# A nanobody against a bacterial CopZ zinc binding domain-containing protein

The nanobody covers a patch of helices and loops on its target, a bacterial CopZ zinc binding domain-containing protein. One part of the patch offers exposed backbone around a lysine, and another is a helix bearing a glutamate and several aliphatic side chains. All structures and binding effects described here are computed, and none has been measured.

Target sequence: MKRKSSVFKKCSGCGASWLDRSLFLSDPNVKLVGYQVHFKDLELGLFLFNHSCGSTVSLEARNFTDLYKGPVFKDNKKNTCECGGLCLHSEELSPCPVKCECAYVREVLLLINNVIKK

Starting nanobody: ELQLVESGGGLVQAGGSLTVSCAASGFLDDYQLIGWSRQAPGKERELVAAILPADITIYADTVKGRFTISRDNAKNTLYLQMNSLKPEDTAMYYCAAREPGSLSPDLLDFDYWGQGTQVTVSG

Predicted complex (target, then binder):
Amino acid sequence: MKRKSSVFKKCSGCGASWLDRSLFLSDPNVKLVGYQVHFKDLELGLFLFNHSCGSTVSLEARNFTDLYKGPVFKDNKKNTCECGGLCLHSEELSPCPVKCECAYVREVLLLINNVIKK
Amino acid sequence: ELQLVESGGGLVQAGGSLTVSCAASGFLDDYQLIGWSRQAPGKERELVAAILPADITIYADTVKGRFTISRDNAKNTLYLQMNSLKPEDTAMYYCAAREPGSLSPDLLDFDYWGQGTQVTVSG
């Protein structure tokens, strides 16, 4: 039996694959377009990427949250975000202007968007 | 608080190479971003290269393939290796670091800056 190849991600639409996260993040054909929040566990929410083939590739936020080095705020409810609940709009990539529980994930969105931008 | 001191700048001919260094007074791993920016006369400061956690690197399009950012955590030193230098690379080069937990949308909004080291490319 052939051993399963270890890749970071494979596009279900066209079969393109990325061996590791750095190749995925640096690929100009991959663009961060959204975050589908999971309020029970923000790290299980989905970062959404459009691939140039026309498909959307999703990855759990936990694949990227190690990029964040700041504090994580635990006391805020989902409705306390001054930005009108940015996490309720999957296409919204702006950082949170306040220190709510989702702020750290939104900082990761900023970091990825700048790494992916060409 | 964090002190950053650049060195290694100088005059170099077009096509040449130069490495600039940045000595830090603290641990570079404690920061969200560490990197290099530059400012040419009459121009706005621009990002050149940065290191994110997990050694993810980013480069300005104008320097990709020519410049390499690296660090030596044991020496608390950041490096920028510049190859195939062009006259338009002439600028003051600044080392910079960003505090963790920043909510700024501007990734170039660094909290600590060095004094800069001049790189002049002639020819």

In the binder's CDR1, Gln32 hydrogen-bonds to the backbone of target Leu67 and Lys69, and the backbone of Asp29 bonds to that same lysine. In CDR2, Pro53 rests against target Leu67 and Lys69, while binder Leu52, Ile56 and Ile58 gather around target Val115. In CDR3, Arg98 forms a salt bridge with target Glu107, Pro100 lies against target Lys69, and Leu107 meets target Asn114. This design is the first lead.

## Q32L and P105G

Pairing Q32L with P105G sends computed binding sharply down. Leucine cannot make the side-chain hydrogen bonds that binder Gln32 offers the target backbone. Binder Pro105 only grazes target Leu110, although glycine there may loosen CDR3. The variant has no reliable bound structure, so both explanations are inferences.

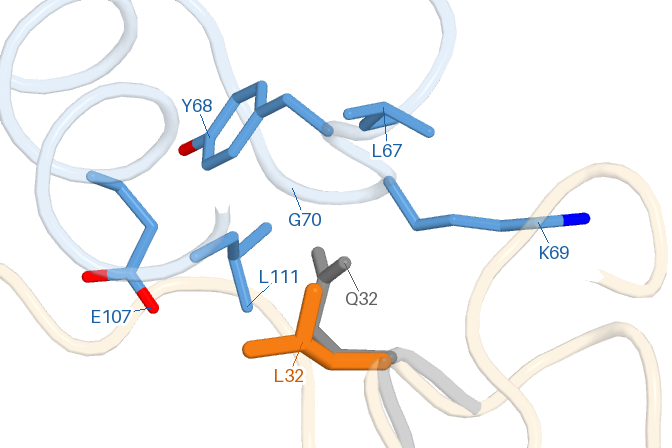
Q32L, with the variant laid onto the lead's pose, shows the old side chain in gray, the new in orange, and target Leu67, Lys69 and their neighbours in blue. Dashes in these pictures mark polar contacts in a single prediction; the text counts only contacts that most of the models share.

## L52W and S102R

L52W with S102R is predicted to weaken binding greatly. Binder Leu52 fits against target Leu111 and Val115, where an indole may be too bulky, while binder Ser102 merely brushes target Glu107. Neither new side chain can be placed with confidence.

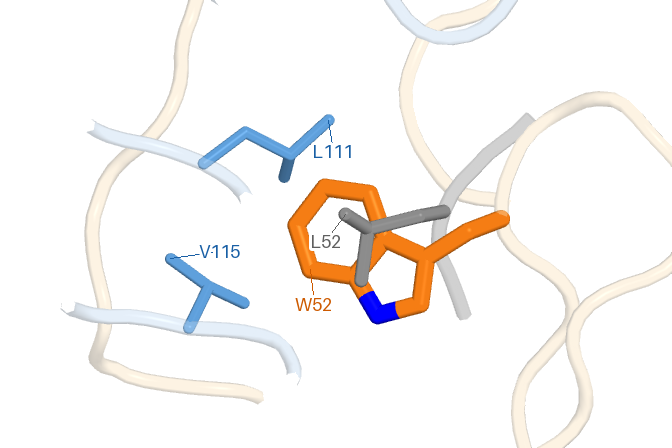
L52W is shown beside target Leu111 and Val115.

## L52Y and R98Y

With L52Y and R98Y, computed binding falls steeply. Another aromatic ring replaces binder Leu52, and binder position 98 loses the charge that pairs with target Glu107. Either change could account for the loss, and no dependable model of the complex emerges.

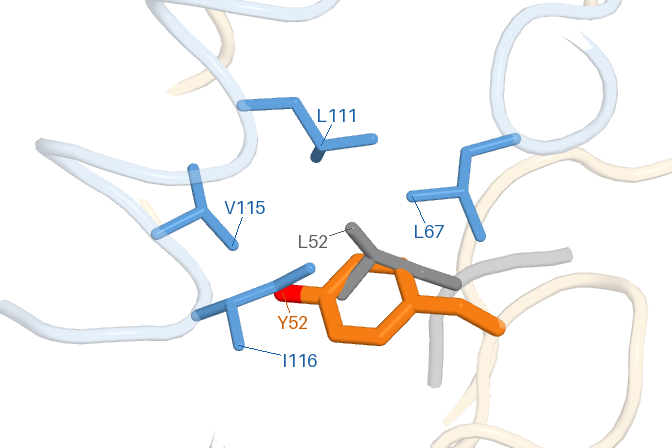
L52Y appears with target Leu67, Leu111, Val115 and Ile116.

## Q32L and L107T

Combining Q32L and L107T brings a large drop in computed binding. The binder again gives up the amide of Gln32, and a smaller, more polar threonine replaces the leucine lying against target Asn114. How this variant would sit on the target is uncertain.

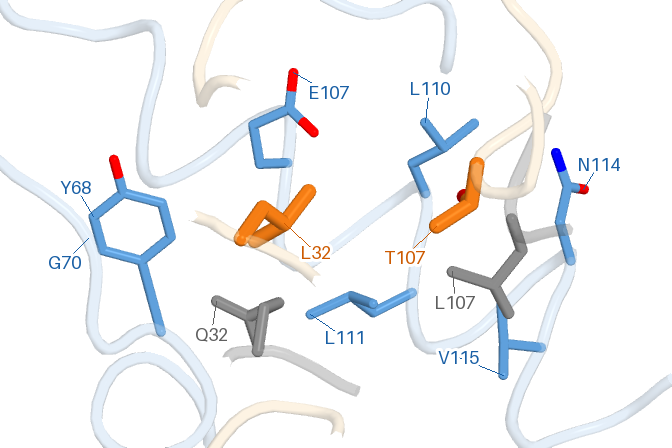
Q32L and L107T are drawn with target residues including Tyr68, Leu111 and Asn114.

## P100Y and P105I

The changes P100Y and P105I are predicted to weaken binding severely. Binder Pro100 normally presses against target Lys69, whereas binder Pro105 makes little contact. The new contacts are unresolved, but removing two prolines could cost CDR3 both its fit and its shape.

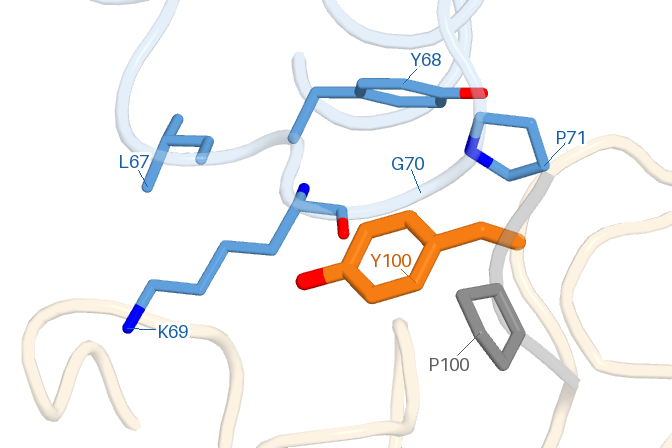
P100Y is shown with the target stretch from Leu67 to Pro71.

## P100D and P105W

Computed binding goes far down with P100D and P105W. Aspartate might seem a natural partner for target Lys69, and tryptophan could in principle cover target Leu110, yet no credible complex results. A nearby opposite charge may be a poor substitute for the proline ring.

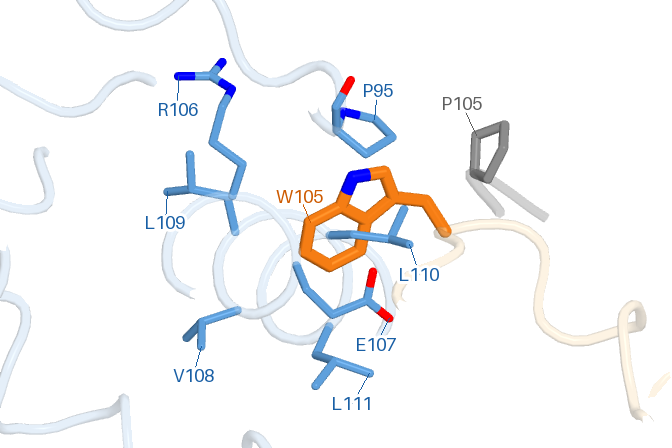
P105W, with the variant laid onto the lead's pose, appears with target Pro95, Glu107 and Leu110.

## G101Y and S102K

G101Y together with S102K lowers computed binding markedly. Binder Gly101 skims target Tyr68, Gly70 and Pro71, perhaps leaving no room for a ring. Whether the new lysine could reach target Glu107 is unknown, since the variant finds no well-defined placement.

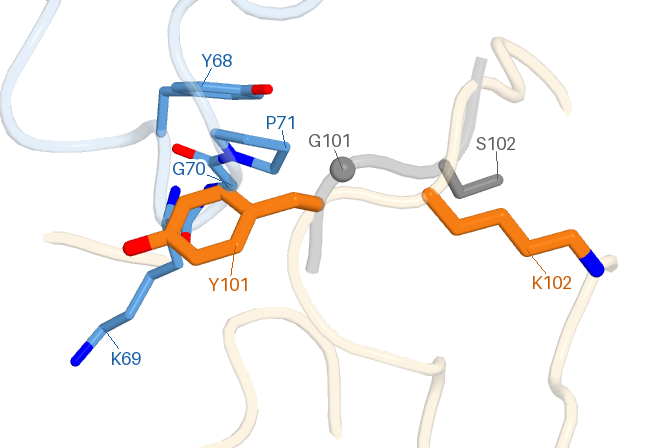
G101Y and S102K, superimposed on the lead's pose, are shown with target Tyr68 through Pro71.

## S102R and L103N

S102R and L103N leave computed binding about the same. Binder Leu103 lightly touches target Glu107 and the target loop from Pro95 to Val98. Its replacement, Asn103, hydrogen-bonds to both backbone and side chain of that glutamate and nestles against it and target Leu110 and Leu111. Binder Arg102 finds no steady partner.

Elsewhere, binder Ile56 gains contact with target Ser22, and binder Pro105 with target Asn114. The added contacts bring no net gain, possibly because burying polar groups has its own cost. The starting design remains the current lead, with no change so far carried forward.

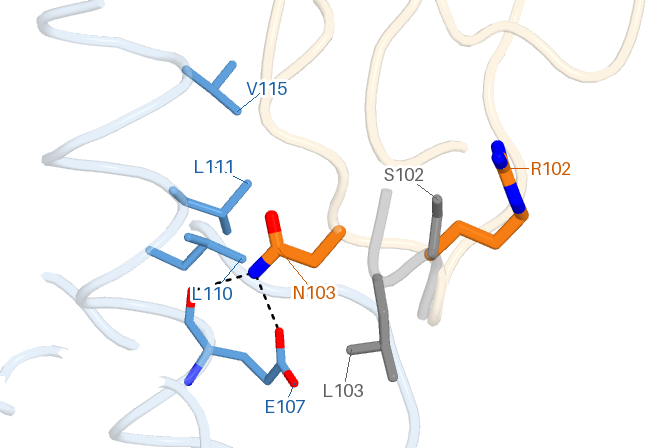
L103N and S102R, with the old binder laid onto the new pose, appear with target Glu107, Leu110, Leu111 and Val115.

## P100Q and L103M

For P100Q with L103M, the prediction is much weaker binding. Methionine keeps binder position 103 hydrophobic, but glutamine removes the ring that lies on target Lys69. Although the bound geometry is unclear, the result resembles those of the earlier replacements of binder Pro100.

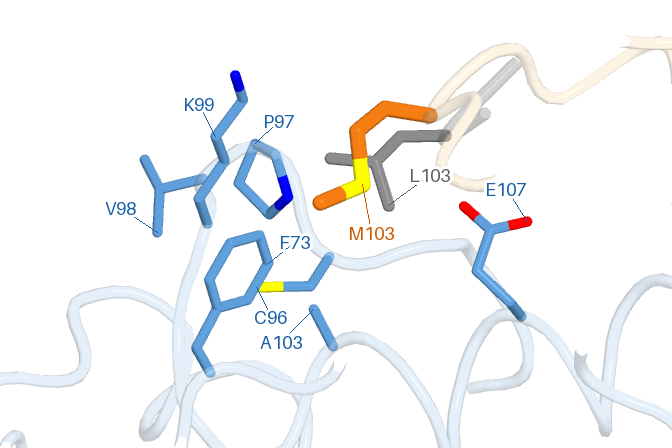
L103M is drawn with target Phe73, Cys96 through Lys99, Ala103 and Glu107.

## Y31W and L103A

Y31W and L103A take computed binding down a long way. One enlarges a binder residue that hardly reaches target Lys69, and the other trims one that loosely meets the loop around target Pro97. Such faint contacts do not explain the loss, and no trustworthy structure shows what replaces them.

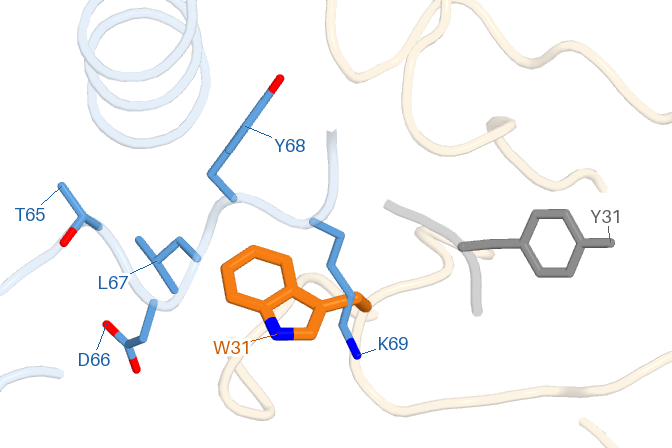
Y31W, with the variant placed on the lead's pose, is shown with target Thr65 through Lys69.

## Q32L and L33V

The adjacent changes Q32L and L33V are predicted to weaken binding drastically. Binder Leu33 has only a glancing contact with target Leu111, and the variant's own contacts cannot be assigned. Q32L has now fared badly with three different partners, which suggests that the glutamine's hydrogen bonds matter.

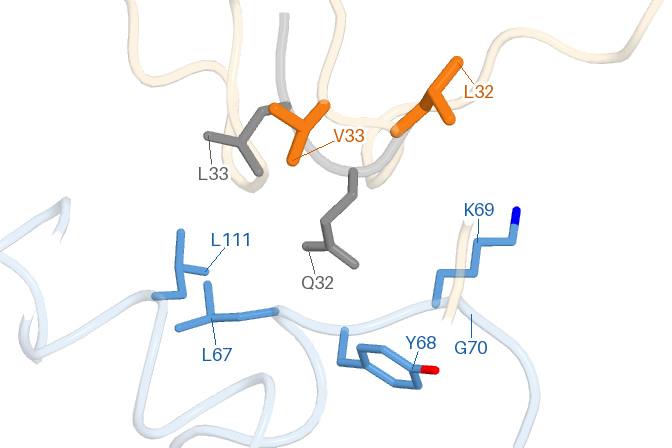
Q32L and L33V appear with target Leu67 through Gly70 and Leu111.

## L52W and G101Y

When L52W joins G101Y, computed binding plunges. Large rings replace the leucine beside target Leu111 and Val115 and the glycine beside target Pro71. Crowding is a plausible cause, though there is no convincing bound model in which to check it.

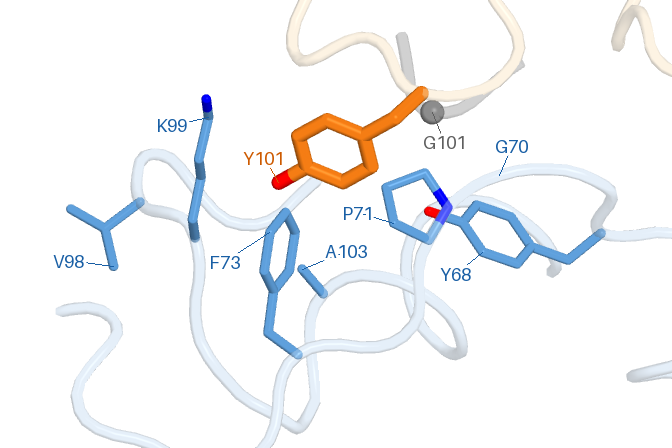
G101Y is shown with target residues including Tyr68, Pro71, Phe73 and Val98.

## Q32V and P100R

Q32V plus P100R produces a steep decline in computed binding. Valine has no polar side chain for the backbone of target Leu67 and Lys69, and arginine could bring a positive charge close to that lysine. The variant's placement is unreliable, and the two effects cannot be separated.

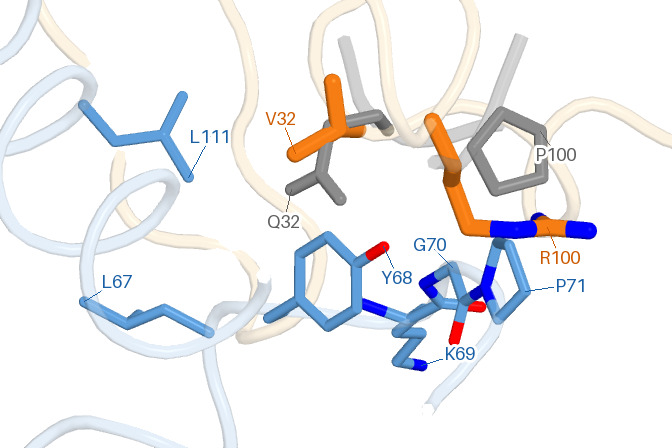
Q32V and P100R are drawn with target Leu67 through Pro71 and Leu111.

## I56L and L107P

With I56L and L107P, computed binding goes up. Where binder Ile56 leans on target Val115, Leu56 reaches target Ser22, Leu25, Leu67 and Ile116. Leucine branches farther from the backbone than isoleucine, which may suit this mostly nonpolar patch.

Binder position 107 exchanges target Asn114 for Val115, a more hydrophobic partner for the proline ring. Binder Gln32 also gains contact with target Tyr68, and binder Leu33 with target Val115. The credit cannot be divided, and both changes enter the current lead.

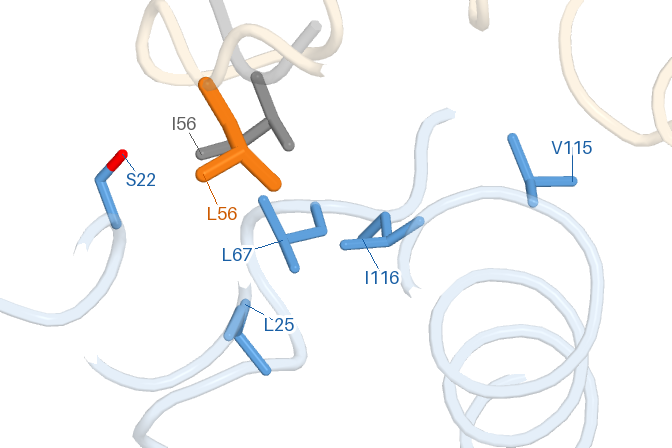
I56L appears with target Ser22, Leu25, Leu67, Val115 and Ile116.

## D29E and P105R

Added to the current lead, D29E and P105R are predicted to strengthen binding. Binder Glu29 keeps the backbone hydrogen bond to target Lys69. Binder Arg105 only brushes target Leu110, where the proline grazed both it and target Asn114.

Other contacts shift: binder Pro107 gains target Leu110 and binder Leu108 gains target Val115, while binder Leu33 loses that valine and binder Leu56 loses target Leu25. The changed residues' own contacts do not explain the improvement, which may reflect a resettling of CDR3. Both changes are kept.

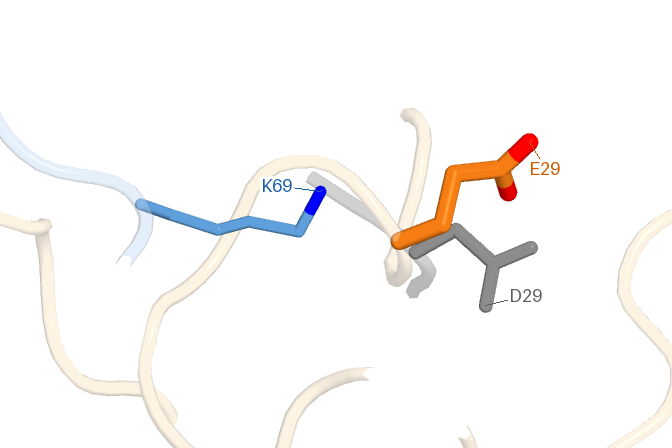
D29E is shown beside target Lys69.

## The design with D29E, I56L, P105R and L107P

The best design carries these four changes. Its computed binding is far above that of the starting nanobody, although the modelled interface is only moderately certain.

Final nanobody: ELQLVESGGGLVQAGGSLTVSCAASGFLEDYQLIGWSRQAPGKERELVAAILPADLTIYADTVKGRFTISRDNAKNTLYLQMNSLKPEDTAMYYCAAREPGSLSRDPLDFDYWGQGTQVTVSG

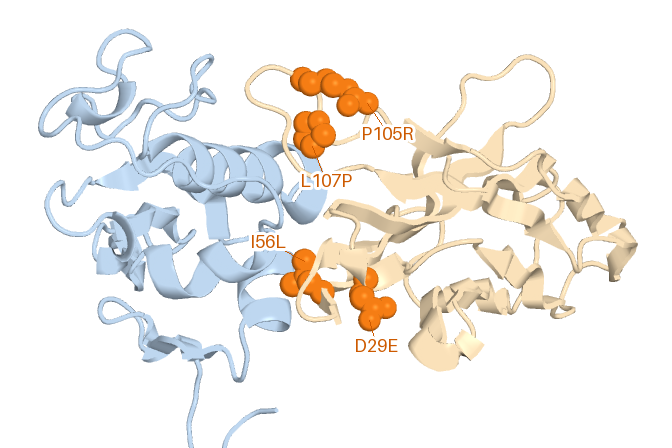
The final complex shows the target in pale blue and the binder in pale orange, with side chains that differ from the start as orange spheres.

## What this target wants from a binder

Around target Leu67 and Lys69, the predictions favor hydrogen bonds flanked by compact rings: the binder's Gln32 amide, its backbone at position 29, and its Pro53 and Pro100. Across target Leu110, Val115 and Ile116, they favor aliphatic side chains, supplied by binder Leu52, Leu56, Ile58, Pro107 and Leu108. Target Glu107 takes polar partners, which in the final model are binder Ser102 and the backbone of binder Leu103 rather than the initial salt bridge.

The predictions argue against hydrophobic replacements for binder Gln32, aromatic rings at binder positions 52 and 101, and the loss of binder Pro100, though each warning rests on paired changes. They favor keeping those residues while adjusting the shape of the aliphatic surface around them.